User: The target is a GH3 C-terminal domain-containing protein from Brassicaceae.

Target sequence: MDKTYEEDLLKAVKNATLLLESHDLMLTDFTSRVDSSSFPGHYVLYWELGSKVKEVRVEPDPEVIEECCFTVEESLDSVYRKGRRNDKNIGPLEIKVVRSGAFDELMSFFVSRGSSVSQYKTPRSVPNEDAVKILEAAQSLLAGRFHRGSCMN

Starting binder: SEIERRLNRFGLEDFPQARLLLELGYSEADVAELFRRFFRRRGIDVPDDDLAELARAYYERFVARQ

Co-folded model of the target and the binder:
């Protein structure tokens, strides 16, 4: 995994967590992937959210997730922003909210495939289709639809 | 504490979600809630005081590694 990519993404995501806090939400884990199934390709983030109030089911307002998308994109480097705005070779960032415990399941998957339990770190970029399937199946259906952020630019 | 020993038996000395929360600037209370959910998914109820102690121990490890 590219350490510079991971550091840049973490900083961008950290900026977006301020929006979550104003809605009593916290980001408990995340990862990313590139979706190249259509042109232009785009980045997908998978976010697990928690409520700061015990045992409250998490149901974020879609507008909040869209604001998080804008914040993440604006916090990424100038090459990313140019690709989004000027060259149009990067599509809008997508954030998919996953159910509580999804990243625990992802850890179990990697550990079952030989990853070290004691040194496990959630990958900041998902490397294979089996991991993607776990995250896609874990999308929240609390409102009877998938939660999806769309960035406008 | 007994809960710290249980975490160590799972080999989760650097529990990745707790480390992330500290890197993002979340509080010790937020980390304690993460641990509560981790144990509850495994059928283990941990008293709030023990969760707070565990979260503080994690925070001190994070600061010590700076």
């Amino acid at each position: 995994m590219d350490k510079t990519y991971e550091e840049d993404l973490l900083k961008a995501v950290k900026n977006a967590t301020l929006l979550l806090e104003s809605h009593d939400l916290m980001l408990t884990d995340f990862t990313s992937r590139v979706d190249s199934s259509s042109f232009p390709g785009h980045y997908v983030l998978y976010w697990e959210l928690g409520s700061k109030v015990k045992e409250v089911r998490v149901e974020p307002d879609p507008e909040v997730i869209e604001e998080c998308c804008f914040t993440v994109e604006e916090s990424l480097d100038s090459v990313y922003r140019k690709g989004r705005r000027n060259d149009k070779n990067i599509g809008p960032l997508e954030i998919k909210v996953v159910r509580s415990g999804a990243f625990d399941e992802l850890m179990s998957f990697f550990v079952s495939r030989g990853s070290s339990v004691s040194q496990y770190k959630t990958p900041r970029s998902v490397p294979n289709e089996d991991a993607v399937k776990i995250l896609e199946a874990a999308q929240s259906l609390l409102a009877g639809r998938f939660h999806r952020g769309s960035c406008m630019n | 504490s007994e809960i710290e020993r249980r975490l160590n038996r799972f080999g989760l000395e650097d529990f990745p979600q707790a480390r992330l929360l500290l890197e993002l600037g979340y509080s010790e209370a937020d980390v304690a809630e993460l641990f509560r959910r981790f144990f509850r998914r495994r059928g283990i109820d941990v008293p709030d005081d023990d969760l707070a102690e565990l979260a503080r121990a994690y925070y001190e490890r994070f600061v010590a590694r700076q």

Expert: All structures and binding effects discussed here are computed predictions, and none is an experimental measurement.

User: What does the binder mutation p.Tyr26Gln do in the first round?

Expert: It ranks lower than the starting design, which remains the current lead. The binder's loop residue Tyr26 rests against target Thr17, Glu21, Met26 and Lys52 and hydrogen-bonds to the backbone of Leu27. The glutamine variant cannot be placed reliably, so blaming the lost ring is only an inference.

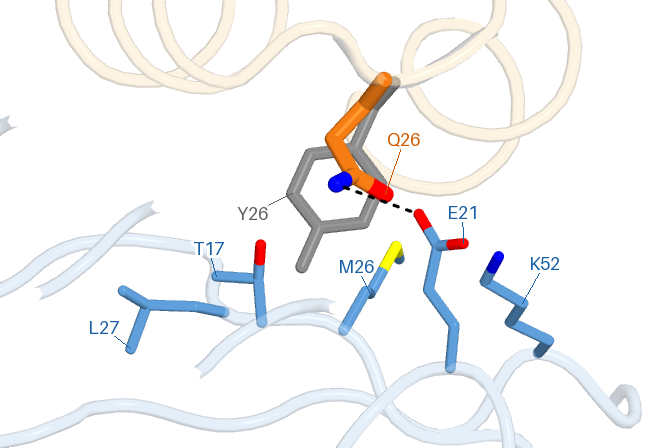
The p.Tyr26Gln site, with the old side chain gray, the new one orange, and target Thr17, Glu21, Met26, Leu27 and Lys52 blue. Dashes in these pictures mark polar contacts in a single prediction; the discussion ignores those that don't recur across predictions.

User: What about p.Leu20Thr, in helix 2?

Expert: This mutation is expected to enhance affinity and is carried forward. Like leucine, threonine lies against target Asp29 and Phe30, but it also hydrogen-bonds to Asp29 and Arg124. A small side chain bearing both a methyl and a hydroxyl probably suits this partly charged patch better than pure hydrocarbon.

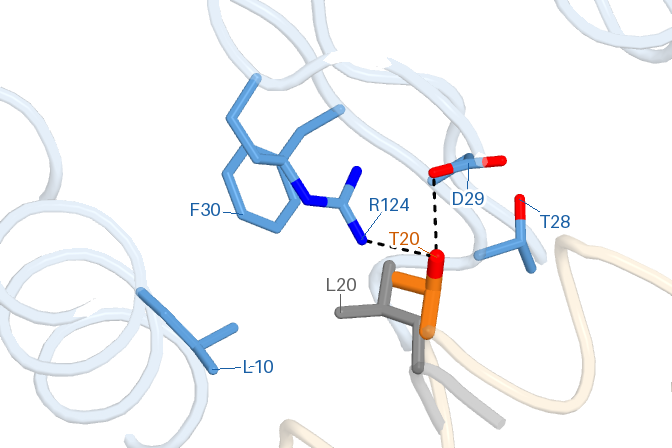
The p.Leu20Thr site beside target Asp29, Phe30 and Arg124.

User: How do p.Tyr26Ser, p.Asp30Asn and p.Arg41Lys fare together?

Expert: They rank lower than the current lead. Binder Ser26 loses tyrosine's contacts with target Thr17, Met26 and Leu27. In helix 3, Asn30 trades a salt bridge to target Lys52 for hydrogen bonds to Glu21 and Lys52, while binder Lys41 keeps the bridge to target Asp104. The missing ring is a plausible cause, but it is not isolated here.

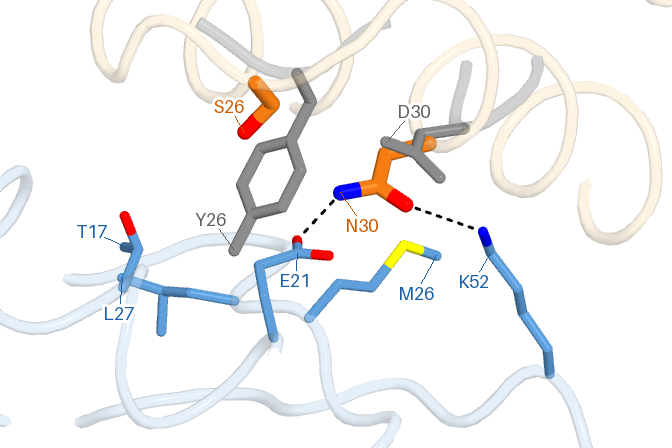
The p.Asp30Asn and p.Tyr26Ser sites near target Thr17, Glu21, Met26 and Lys52.

User: And p.Pro16Leu?

Expert: It is expected to reduce affinity, so proline stays. Both residues touch target Met107 and Tyr120 from helix 2, but the variant loses contacts elsewhere, including the salt bridge from binder Arg41 to target Asp104. Proline's rigid ring may help position the binder.

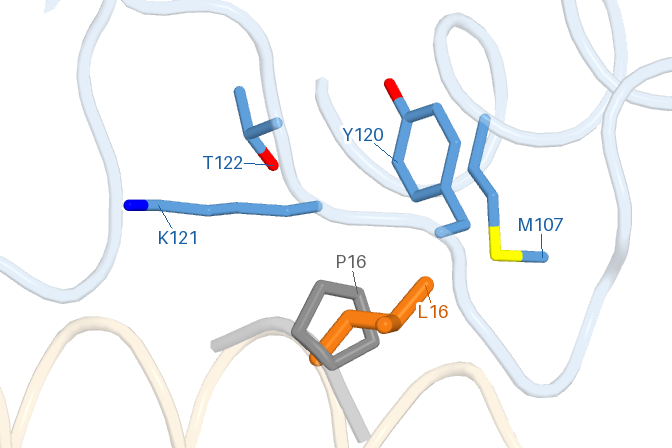
The p.Pro16Leu site with target Met107 and Tyr120.

User: What happens with p.Leu24Phe?

Expert: The design ranks far lower and is dropped. Leu24, in helix 2, nestles against target Leu10, Lys14, Leu27 and Phe30. Phenylalanine keeps these and reaches Val13, but binder Thr20 loses target Phe30 and binder Glu23 loses target Leu10. The bulkier ring may push neighboring residues out of place.

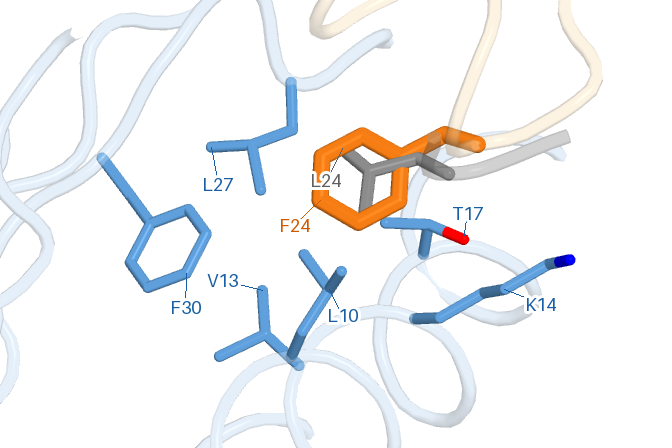
The p.Leu24Phe site among target Leu10, Val13, Lys14, Leu27 and Phe30.

User: What comes of combining p.Leu12Lys, p.Asp14Leu and p.Tyr26Phe?

Expert: These loop mutations are expected to reduce affinity sharply and are discarded. In the current lead, Leu12 touches target Met107, Asp14 grazes target Ser118 and Tyr120, and Tyr26 hydrogen-bonds to the target's Leu27 backbone. Phenylalanine lacks the hydroxyl for that bond, but the variant has no dependable modelled position, leaving the cause open.

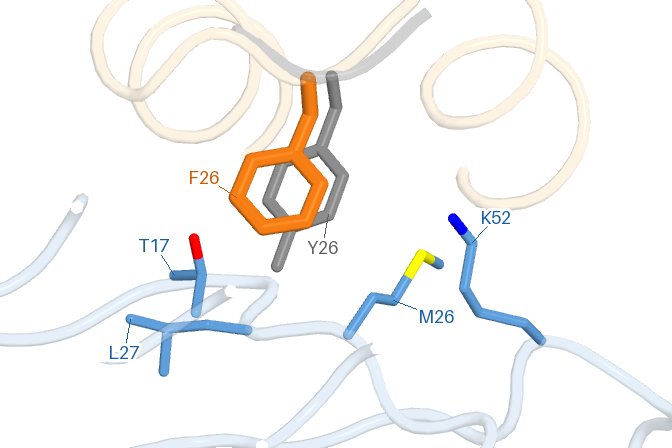
The p.Tyr26Phe site, with the variant overlaid on the earlier design's pose, near target Thr17, Met26, Leu27 and Lys52.

User: How does p.Thr20Ala compare?

Expert: It ranks far lower, and threonine is retained. Alanine only brushes target Thr28, Asp29 and Arg124, giving up the hydrogen bonds to Asp29 and Arg124 and the contact with Phe30. Taken with the leucine result, this suggests that threonine's advantage lies in its hydroxyl and fit, beyond simply being smaller.

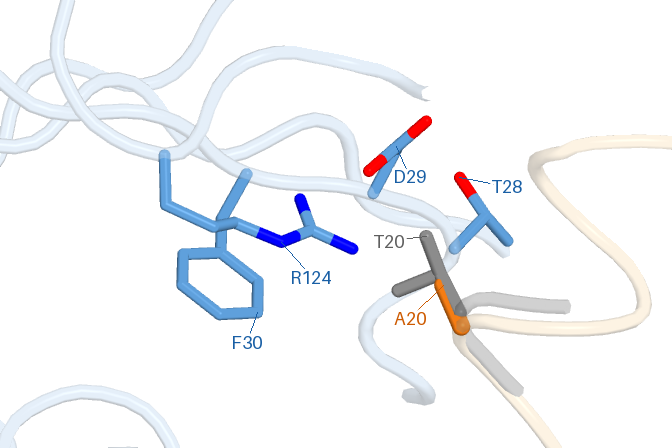
The p.Thr20Ala site facing target Thr28, Asp29, Phe30 and Arg124.

User: What if p.Thr20Ala comes with p.Gln17Glu and p.Arg40Ala?

Expert: That set is expected to reduce affinity greatly and is not kept. Binder Gln17 hydrogen-bonds to target Glu48, whereas glutamate puts a negative charge near target Asp104. The binder's Ala20 again lacks threonine's hydrogen bonds, and its Ala40 forfeits a salt bridge to target Glu55. Since p.Thr20Ala is very costly alone, the others' share is unclear.

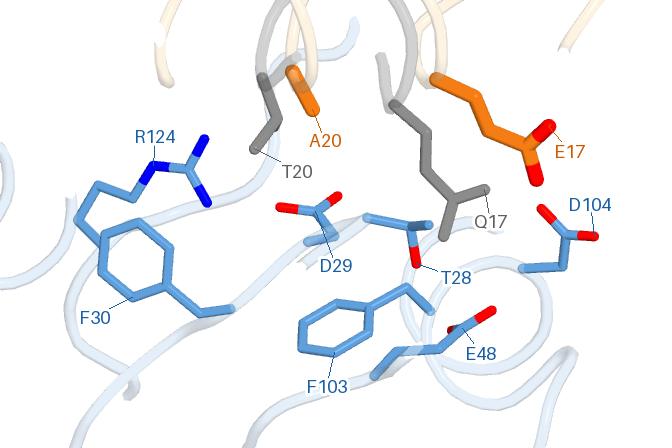
The p.Thr20Ala and p.Gln17Glu sites with target Asp29, Glu48, Asp104 and Arg124.

User: What does p.Phe15Tyr do?

Expert: It ranks higher and becomes the current lead. Phenylalanine in this loop makes no lasting contact with the target, while tyrosine touches and hydrogen-bonds to target Asp104. The added hydroxyl likely gives the ring a way to engage that carboxylate.

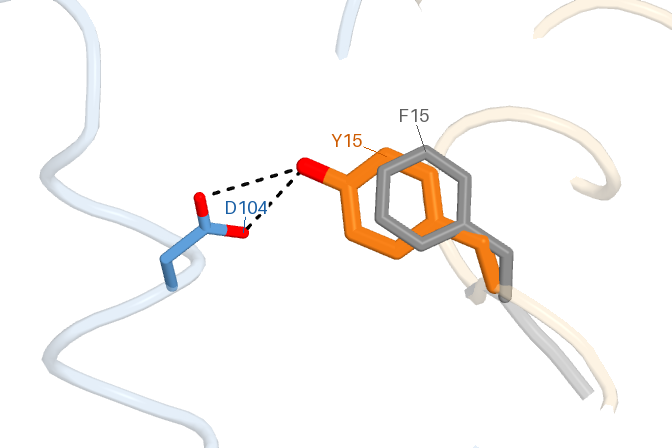
The p.Phe15Tyr site next to target Asp104.

User: How does the round with p.Pro16Ile, p.Leu21Ser and p.Tyr26Trp turn out?

Expert: It ranks far lower, leaving the current lead in place. The binder's Pro16 normally meets target Met107 and Tyr120, its Leu21 meets target Thr28, and its Tyr26 lies against target Thr17, Met26 and Lys52. The variant's placement is too uncertain for contacts to explain the result.

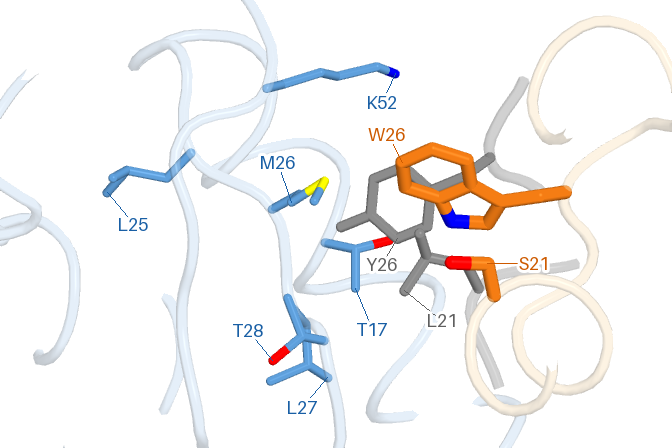
The p.Tyr26Trp and p.Leu21Ser sites near target Thr17, Met26, Thr28 and Lys52.

User: And p.Gln17Val, p.Arg19Leu and p.Glu33Arg?

Expert: A large reduction in affinity is expected, so none is adopted. Binder Val17 still touches target Thr28 and Asp29 but cannot make glutamine's hydrogen bonds to Thr28 and Glu48. Binder Leu19 loses a faint contact with target Lys121. Binder Arg33 gives up packing against target Met26 and Lys54, and its positive charge may be unwelcome beside the target's lysines.

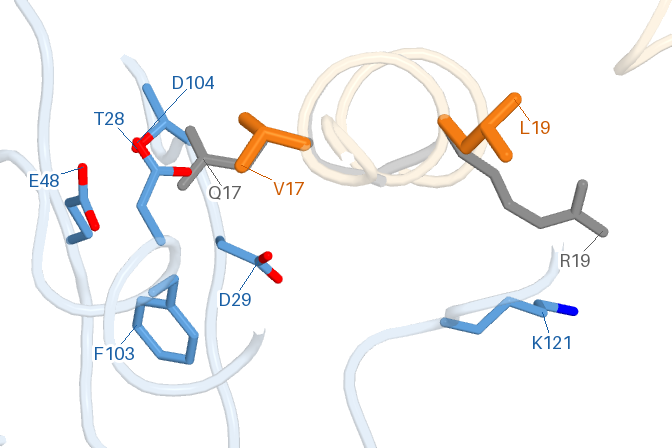
The p.Gln17Val and p.Arg19Leu sites with target Thr28, Asp29, Glu48 and Lys121.

User: What about p.Leu21Ala, p.Glu33Leu and p.Leu34Ile?

Expert: Together they are expected to enhance affinity, and all three enter the current lead. Binder Ala21 lets go of target Thr28. In helix 3, Leu33 settles against target Lys52 instead of Met26 and Lys54, while Ile34 keeps target Thr28 and adds Met26. Binder Arg37 and Arg41 gain salt bridges to target Glu48. Helix 3 may sit more snugly, though no single mutation can take the credit.

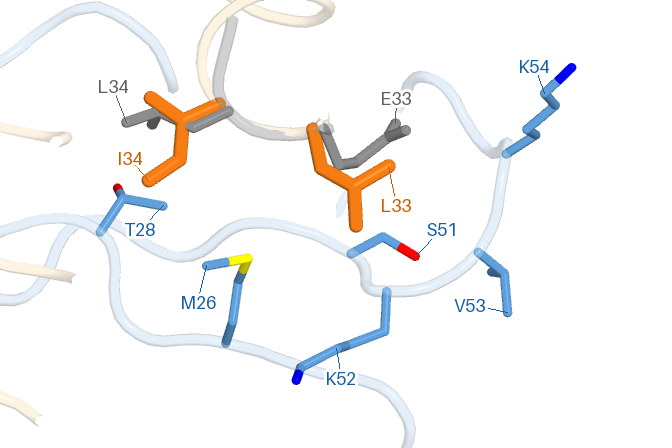
The p.Glu33Leu and p.Leu34Ile sites beside target Met26, Thr28, Lys52 and Lys54.

User: How does p.Leu54Met fare?

Expert: It ranks about the same, so the current lead stands. Neither side chain at this helix 4 position makes a sustained contact with the target, which fits the neutral result.

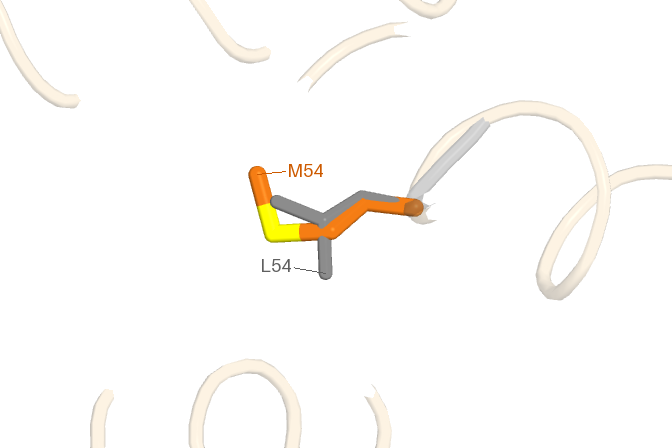
The p.Leu54Met site, with no target residue near enough to draw.

User: What follows from p.Leu24Asn, p.Phe38Met and p.Arg41Gln?

Expert: The combination ranks far lower and is set aside. Binder Asn24 touches target Thr17 in place of leucine's largely hydrophobic patch. Binder Gln41 keeps a hydrogen bond to target Ser100 but loses the salt bridges to Glu48 and Asp104, and binder Met38 loses only a glancing contact with target Asp104. Both lost packing and lost charge could contribute.

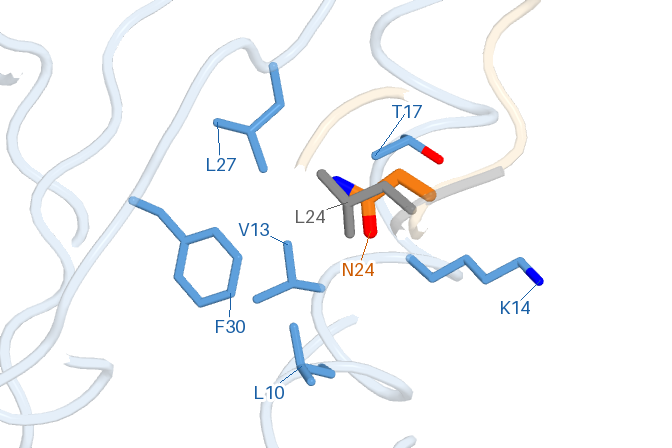
The p.Leu24Asn site among target Leu10, Val13, Lys14, Thr17, Leu27 and Phe30.

User: And p.Glu23Lys, p.Leu24Gln and p.Arg37Gln?

Expert: These are expected to reduce affinity and are not retained. Reversing the charge at binder position 23 removes a salt bridge to target Arg124 and puts lysine near target Lys121. Binder Gln24 hydrogen-bonds to the target's Lys14 backbone but loses Leu10, Val13 and Leu27. Binder Gln37 keeps its bond to target Ser100 without the bridge to Glu48. Any of these losses may matter.

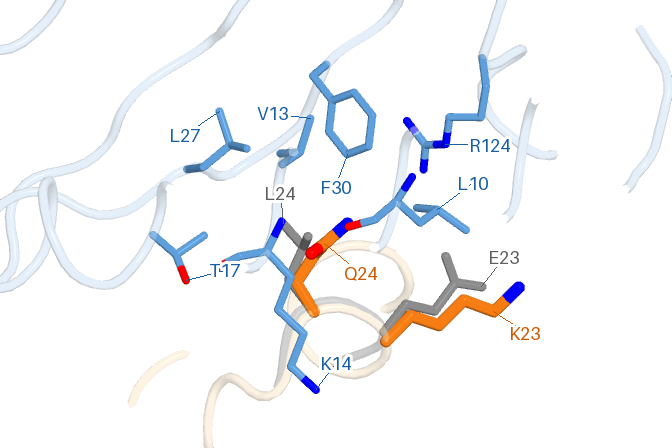
The p.Leu24Gln and p.Glu23Lys sites near target Leu10, Lys14, Phe30 and Arg124.

User: How do p.Asn8Arg, p.Gln17Ser and p.Leu54Met compare?

Expert: This variant ranks higher and takes over as the current lead. Binder Ser17 hydrogen-bonds to target Asp29, replacing glutamine's bonds to Thr28 and Glu48. Binder positions 8, in helix 1, and 54 have no stable target contact before or after. Serine is a plausible contributor, especially as p.Leu54Met is neutral alone, but its effect cannot be separated from that of p.Asn8Arg.

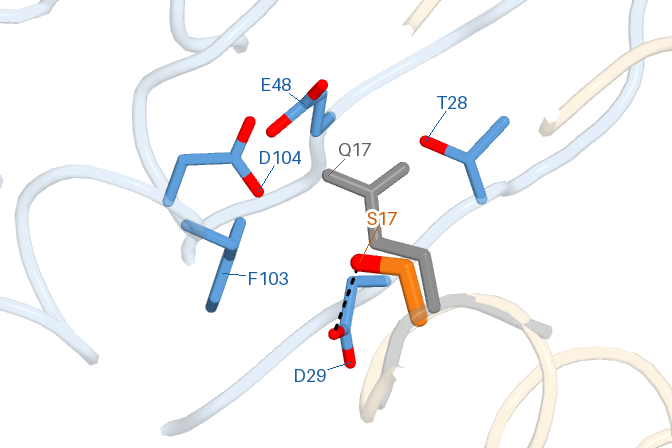
The p.Gln17Ser site with target Thr28, Asp29 and Glu48.

User: What happens with p.Phe38Gly, p.Arg40Leu and p.Arg41Phe?

Expert: They are expected to reduce affinity substantially and are rejected. Binder Leu40 loses the salt bridge to target Glu55. Binder Phe41 leans on target Gly101 and Asp104 but cannot replace arginine's bridges to Glu48 and Asp104. These acidic residues probably need positive partners, and glycine at binder position 38 may also loosen helix 3.

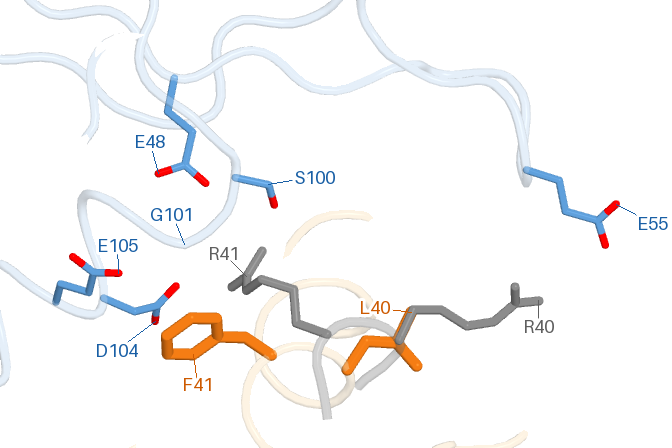
The p.Arg41Phe and p.Arg40Leu sites facing target Glu48, Glu55, Gly101 and Asp104.

User: What does p.Glu23Met do?

Expert: Predicted affinity is essentially unchanged, and glutamate stays. Methionine preserves this helix 2 position's contact with target Leu10 but drops the salt bridge to Arg124, suggesting that the bridge brings little net benefit.

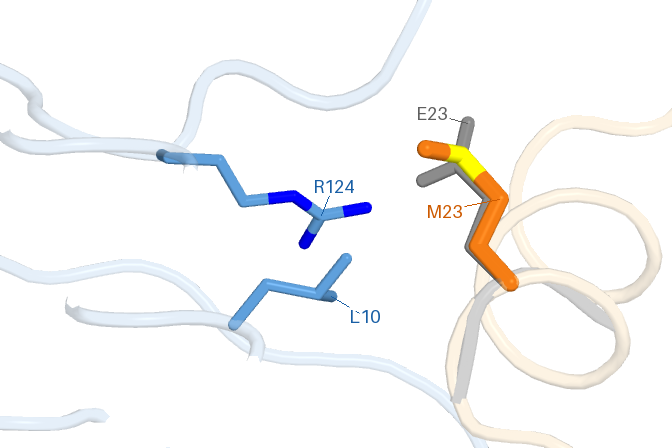
The p.Glu23Met site beside target Leu10 and Arg124.

User: Which design is best overall?

Expert: The current lead ranks far higher than the start and has a confidently predicted interface. It carries p.Asn8Arg, p.Phe15Tyr, p.Gln17Ser, p.Leu20Thr, p.Leu21Ala, p.Glu33Leu, p.Leu34Ile and p.Leu54Met.

Final binder: SEIERRLRRFGLEDYPSARTALELGYSEADVALIFRRFFRRRGIDVPDDDLAEMARAYYERFVARQ

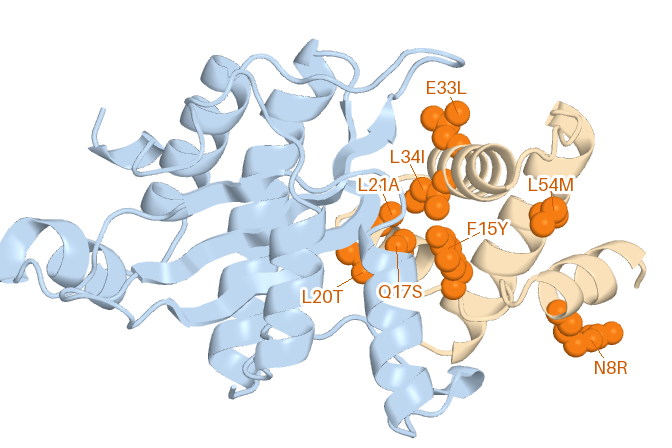
The whole final complex, with the target pale blue, the binder pale orange, and side chains that differ from the start as orange spheres.

User: What does this target want from a binder?

Expert: The predictions favor well-placed hydroxyls and closely fitted packing. Single mutations give the clearest support: binder Thr20 for target Asp29 and Arg124, binder Tyr15 for target Asp104, and binder Pro16 against target Met107 and Tyr120. They likewise support binder Leu24 in the patch around target Leu10, Leu27 and Phe30, and binder Tyr26 over target Thr17 and Met26, bonded to the Leu27 backbone.

Combined mutations give less certain support to a small polar residue at binder position 17, aliphatic side chains at 33 and 34, and arginines at 37, 40 and 41, facing the region of target Glu48, Glu55, Ser100 and Asp104.

On the binder, the predictions argue against alanine at 20, phenylalanine or polar amides at 24, replacing Pro16 or Tyr26, and stripping positive charge from helix 3 where it meets the target's acidic residues.